Client: What surface does my minibinder cover on its target, the VCH-CASS1 domain of a bacterial integron cassette protein?

The target is MPRSIADIGVLQQYIRGVLERAEHHAANVDEVLFALAGAVVWRKDDEHLEVMLRDGDMKNVLWVHVDGTRYAIAYDHVTQAIQVRRGSTHGPVLASFTNATPHRGIKAFFAGL

The starting binder is SFYFKNKENQKFLFDYIRNMKKHVDEIVEEAGGSEELKKQREQILESLQELLEKYLPEELREEVRRILQ

Co-folded model of the target and the binder:
Amino acid sequence: MPRSIADIGVLQQYIRGVLERAEHHAANVDEVLFALAGAVVWRKDDEHLEVMLRDGDMKNVLWVHVDGTRYAIAYDHVTQAIQVRRGSTHGPVLASFTNATPHRGIKAFFAGL
Amino acid sequence: SFYFKNKENQKFLFDYIRNMKKHVDEIVEEAGGSEELKKQREQILESLQELLEKYLPEELREEVRRILQ
């Protein structure tokens, strides 16, 4: 089956959903989110990106496969950061990113996946 | 914005935008450059540019436009 560019559309939907939530509460992630999106495209497998939206509660979770491992990327309201978890939204937190995170930390994390 | 006042963060962002465009361009080329995929590419990159310009400082927008052209 030929590859498609629908994954970039899914990623844009994810970005928009997170940014809509962040606008009112310190926007700690509104800029780093674009760097994270770029890193996802750089490292993701050919599998589809998926975004989980919940009716009446906009929980924007991005599901990404890298080298056969699944990760969940989601905004965490308690820490006001984007967290990367292995496996699921209940998996161990592997990384936490905010607008204060230097770019080399993002690059190093994704390079090691 | 705080993040993009750092010049290293700016360069990192631009590199990833370039990689996103390269990803899309490669998919279109692999599929033989179908007119439908070319149209989808234009829509996706235009939508990305609009999203970035909404949240980026004005002084970064020219470089974003250059990259996505």
């Amino acid at each position: 089956m030929p590859r498609s560019i629908a994954d970039i559309g899914v990623l844009q939907q994810y970005i928009r959903g997170v940014l809509e939530r962040a606008e009112h509460h310190a926007a700690n992630v509104d800029e780093v989110l674009f760097a994270l999106a770029g890193a996802v495209v750089w490292r993701k497998d050919d599998e589809h990106l998926e975004v989980m939206l919940r009716d009446g509660d906009m929980k924007n979770v991005l599901w990404v496969h890298v080298d056969g491992t699944r990760y969940a990327i989601a905004y965490d309201h308690v820490t006001q950061a984007i967290q990367v978890r292995r496996g699921s939204t209940h998996g161990p937190v592997l990384a936490s990113f905010t607008n204060a995170t230097p770019h080399r930390g993002i690059k190093a994390f994704f390079a090691g996946l | 914005s705080f993040y993009f006042k750092n010049k290293e963060n700016q360069k990192f962002l631009f590199d990833y935008i370039r990689n996103m465009k390269k990803h899309v361009d490669e998919i279109v080329e692999e599929a033989g450059g179908s007119e439908e995929l070319k149209k989808q590419r234009e829509q996706i990159l235009e939508s990305l540019q609009e999203l970035l310009e909404k949240y980026l400082p004005e002084e970064l927008r020219e470089e974003v436009r250059r990259i996505l052209q």

Consultant: A mostly helical face, with the target's hydrophobic Ile5, Ile8, Ile15, Leu19 and Phe34 alongside its polar Arg16, Glu31 and His103. Every structure and binding verdict here comes from computation, not experiment. Each candidate is compared with the parent, the best binder so far.

Client: With aspartate in place of Ser1 and valine in place of Phe2, is it predicted to bind less well?

Consultant: No, about as well. This opening loop gives up Ser1's hydrogen bond to target Glu31, apparently cheaply, and position 2 only grazes that residue either way. The parent stays.

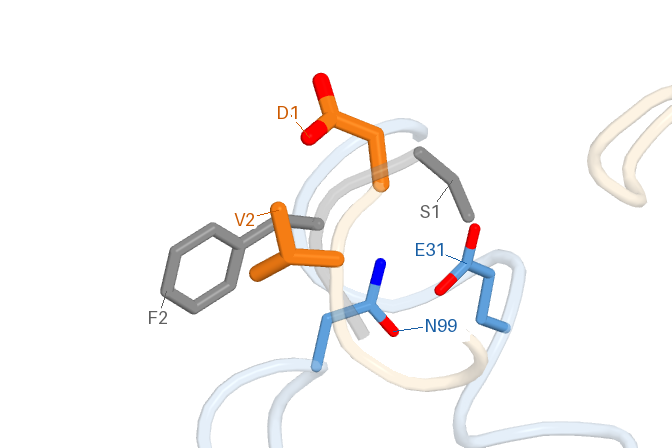
Aspartate 1 and valine 2 near target Glu31 and Asn99, with old side chains gray, new ones orange and target residues blue. The close-ups each come from a single predicted structure, whose polar contacts are dashed; the discussion ignores those that don't recur across predictions.

Client: Is binding tighter or looser with valine in place of Asn9, histidine in place of Leu13 and phenylalanine in place of Ile44?

Consultant: Looser, by prediction, with no reliable pose. Valine's side chain cannot reproduce Asn9's hydrogen bonding to target His103, and a ring may crowd target Ile5 and Ile8, where Ile44 rests. No single culprit is established.

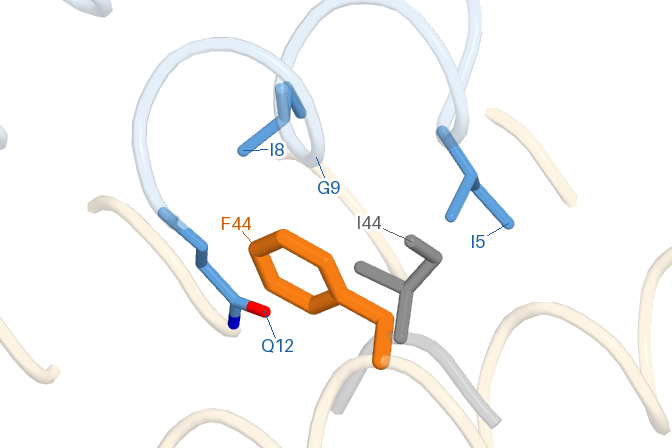
Phenylalanine in place of Ile44, near target Ile5, Ile8 and Gln12.

Client: Is binding preserved with leucine in place of Phe2, phenylalanine in place of Leu51 and glutamine in place of Leu52?

Consultant: No, predicted binding falls and the pose is uncertain. Both original leucines, on the second helix, touch target Phe34, a patch that extra bulk or polarity could disturb.

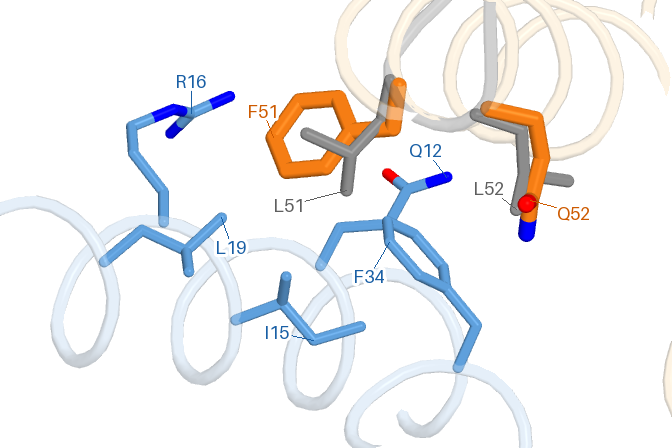
Phenylalanine 51 and glutamine 52 near target Ile15, Arg16 and Phe34.

Client: Would phenylalanine in place of Tyr16 loosen the grip?

Consultant: No, the modelled grip holds steady. This first-helix ring still lies on target Gly38 and adds Ala37, so the hydroxyl seems dispensable. The parent stays.

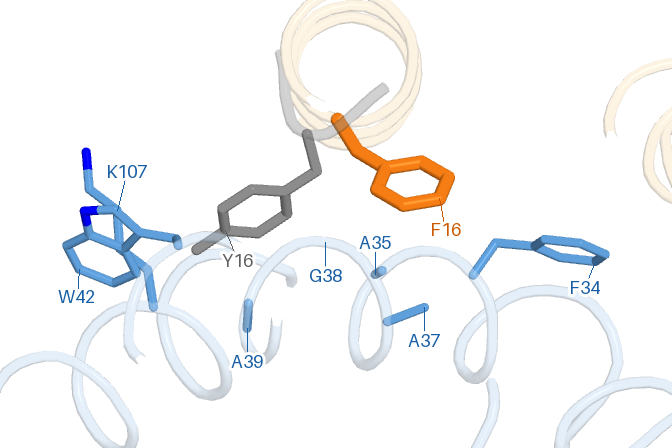
Phenylalanine in place of Tyr16, near target Ala37 and Gly38.

Client: Which way does affinity move with glutamine in place of His23 and tryptophan in place of Leu51?

Consultant: Downward, in the prediction, and no dependable pose emerges. His23 lies against target Ile8, while Leu51 fits among target Ile15, Arg16 and Phe34, where tryptophan may be too large.

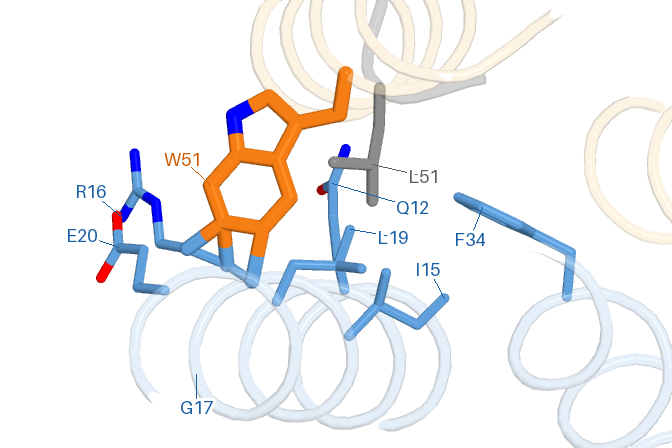
Tryptophan in place of Leu51, near target Ile15, Arg16 and Phe34.

Client: Tyrosine in place of Phe12: keep or toss?

Consultant: Either; predicted binding is about level, so the parent stays. This first-helix ring keeps target His103 but leaves Ala35, suggesting that contact matters little.

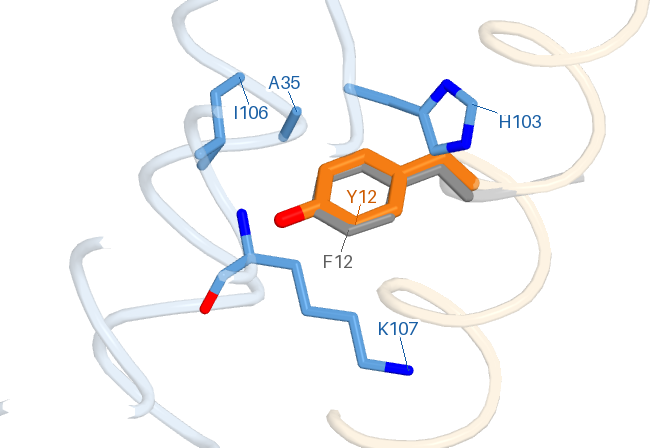
Tyrosine in place of Phe12, near target Ala35 and His103.

Client: Does tryptophan in place of Tyr16 bind less well?

Consultant: No, it is predicted to bind better and becomes the parent. It covers the same target Gly38, so the contacts don't explain the gain. Glycine has no side chain, and a broader ring may cover its exposed backbone better.

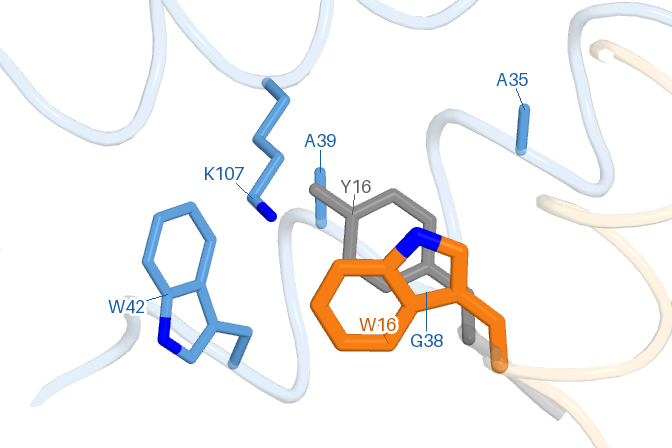
Tryptophan in place of Tyr16, near target Gly38 and Trp42.

Client: Tighter or looser with glutamate in place of Tyr3, asparagine in place of Phe12 and glutamine in place of Leu52?

Consultant: Much looser, as computed, without a trustworthy pose. Three hydrophobic side chains go at once, including the loop ring that lies across target Glu31, Val32 and Asn99.

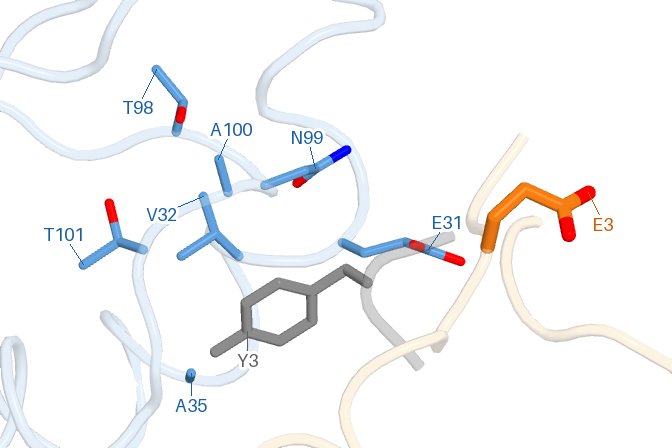
Glutamate in place of Tyr3, laid onto the earlier design's pose near target Glu31, Val32 and Asn99.

Client: Does binding survive glutamate in place of Tyr3 with glutamine in place of His23?

Consultant: No, predicted binding drops steeply, again with no settled pose. Glutamate 3 recurs and may repel target Glu31. But in this parent His23 hydrogen-bonds to target Pro2's backbone, so its removal could also count.

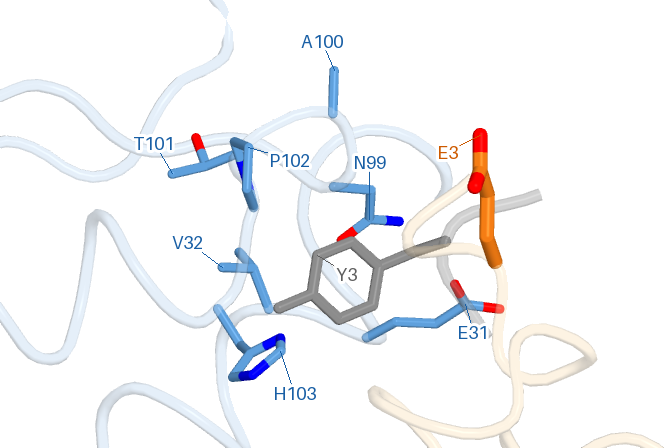
Glutamate in place of Tyr3, near target Glu31, Val32 and Asn99.

Client: Would tryptophan in place of Tyr55 cost any grip?

Consultant: Yes, the modelled grip loosens. This second-helix position still touches target Leu19 and Phe34, but distant His23 loses target Pro2. The larger ring may shift the whole binder.

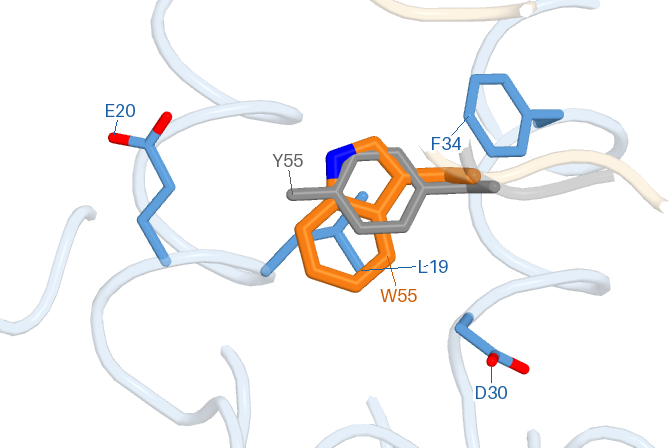
Tryptophan in place of Tyr55, near target Leu19 and Phe34.

Client: Where does affinity go with glutamate in place of Phe2 and tryptophan in place of Leu48?

Consultant: Sharply upward, by prediction, and both carry forward. Leu48, on the second helix, hardly reaches target Gln12. Tryptophan nestles among target Ile8, Leu11, Gln12, Ile15 and Phe34 and hydrogen-bonds to Ile8's backbone. Position 2 stays marginal, so filling that hydrophobic hollow is the likelier cause, though it isn't tested alone.

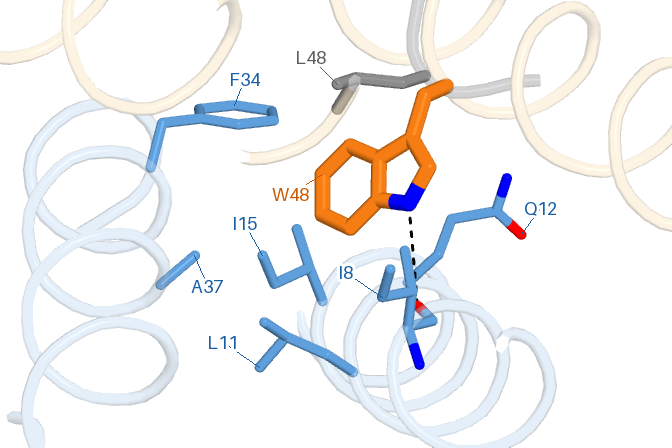
Tryptophan in place of Leu48, among target Ile8, Leu11, Gln12, Ile15 and Phe34.

Client: Lysine in place of Glu8, arginine in place of Leu13 and glutamate in place of Leu51: keep or toss?

Consultant: Toss; predicted binding is far worse. Glu8's salt bridge to target Arg104 disappears, and neither new positive side chain finds a steady partner. Glutamate 51 pairs with target Arg16 but abandons Ile15 and puts charge against Phe34, probably a poor trade.

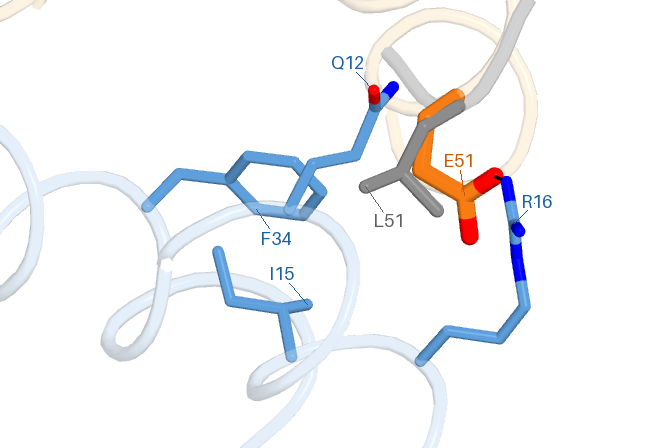
Glutamate in place of Leu51, near target Ile15, Arg16 and Phe34.

Client: Is binding weaker with phenylalanine in place of Tyr3, aspartate in place of Phe12 and leucine in place of Ile44?

Consultant: No, it is predicted to be stronger, and all three enter the parent. Phe3 gives up hydrogen bonds to the target backbone at Thr101 and His103, but reaches Ile106 and bonds backbone-to-target at Glu31. Asp12 trades ring packing for a salt bridge with target Lys107, and Leu44 retains only target Ile8. The credit can't be divided.

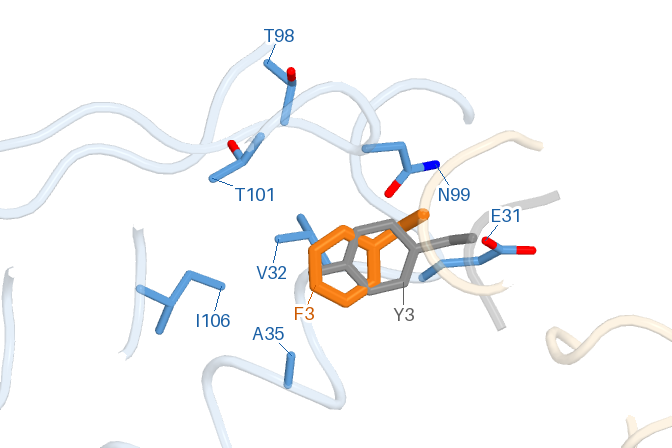
Phenylalanine in place of Tyr3, near target Glu31, Val32 and Ile106.

Client: Tighter or looser with aspartate in place of Ile27?

Consultant: Neither, as modelled, so the parent stays. This first-helix position still touches target Ser4 and Ile5 and now hydrogen-bonds to their backbone, perhaps just offsetting the loss of a hydrophobic side chain.

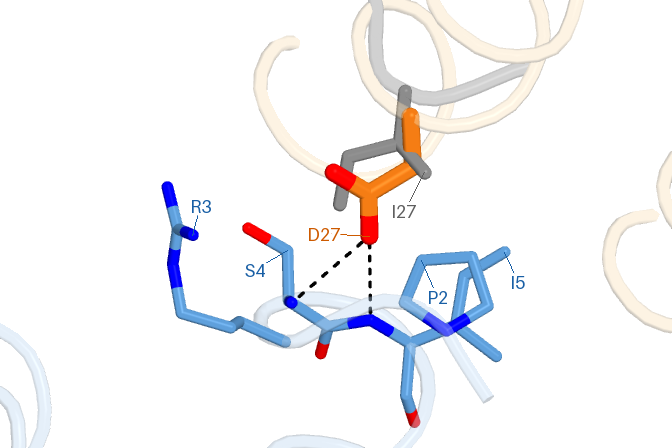
Aspartate in place of Ile27, near target Pro2, Ser4 and Ile5.

Client: Is binding preserved with leucine in place of Glu8 and phenylalanine in place of Leu13?

Consultant: No, predicted binding is greatly reduced. Phenylalanine gains contact with target Phe34, but leucine loses Glu8's hydrogen bond to target His103, and the opening loop loses bonds to target Glu31 and Asn99. That polar edge seems to loosen.

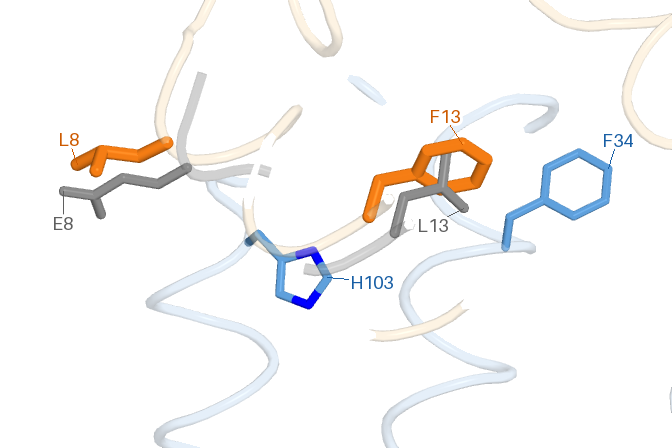
Leucine 8 and phenylalanine 13 near target His103 and Phe34.

Client: Would the grip slacken with glutamate in place of Asp12 and phenylalanine in place of Leu13?

Consultant: Yes, in the model. The salt bridge to target Lys107 survives, but Trp16 loses a hydrogen bond to target Phe34's backbone. Phenylalanine 13 again presses on Phe34 and may wedge the first helix away, although the longer acid could contribute.

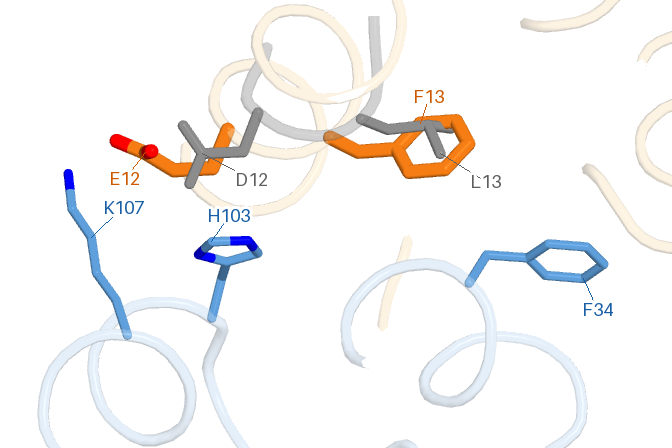
Glutamate 12 and phenylalanine 13 near target Lys107, His103 and Phe34.

Client: Which way does affinity move with aspartate in place of Asn6?

Consultant: Essentially nowhere, by prediction, so the parent stays. This loop residue adds a hydrogen bond to target His103, which it already touches. Water may compete for such a bond.

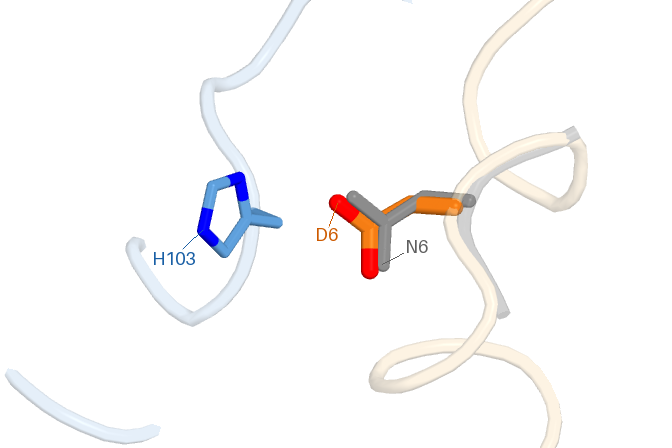
Aspartate in place of Asn6, beside target His103.

Client: Which design comes out best overall?

Consultant: The one carrying Glu2, Phe3, Asp12, Trp16, Leu44 and Trp48. It is predicted to bind far better than the start, with a confidently modelled interface.

Its sequence is SEFFKNKENQKDLFDWIRNMKKHVDEIVEEAGGSEELKKQREQLLESWQELLEKYLPEELREEVRRILQ

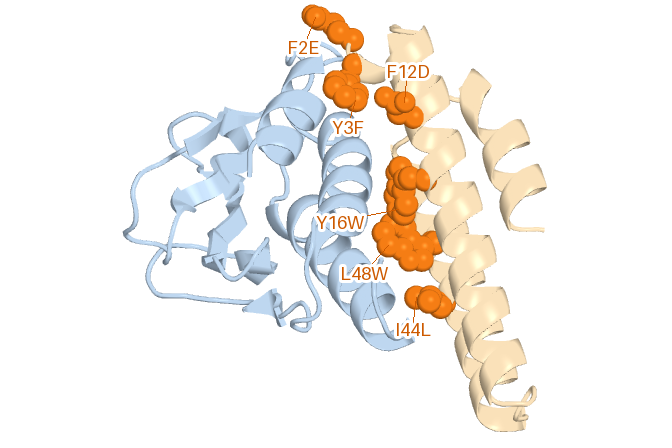
The final complex, with the target pale blue, the binder pale orange and side chains that differ from the start as orange spheres.

Client: So what does this target want from a binder?

Consultant: The predictions favor large rings in particular places: tryptophan at binder position 48 in the hollow between target Ile8 and Phe34, tryptophan at 16 over target Gly38, and an aromatic at 3 against target Val32. Around target Phe34, they favor keeping the binder's Leu51, Leu52 and Tyr55. On the polar edge, they favor acids, with binder Glu8 by target His103 and Asp12 by target Lys107.

They disfavor tryptophan at binder position 55. Candidates with an acid at 3, a ring or charge at 51, glutamine at 23 or 52, or a replacement for Glu8 or Leu13 also fare worse, though those substitutions always come in combination. Extra hydrogen bonds from positions 6 and 27 bring no clear predicted gain.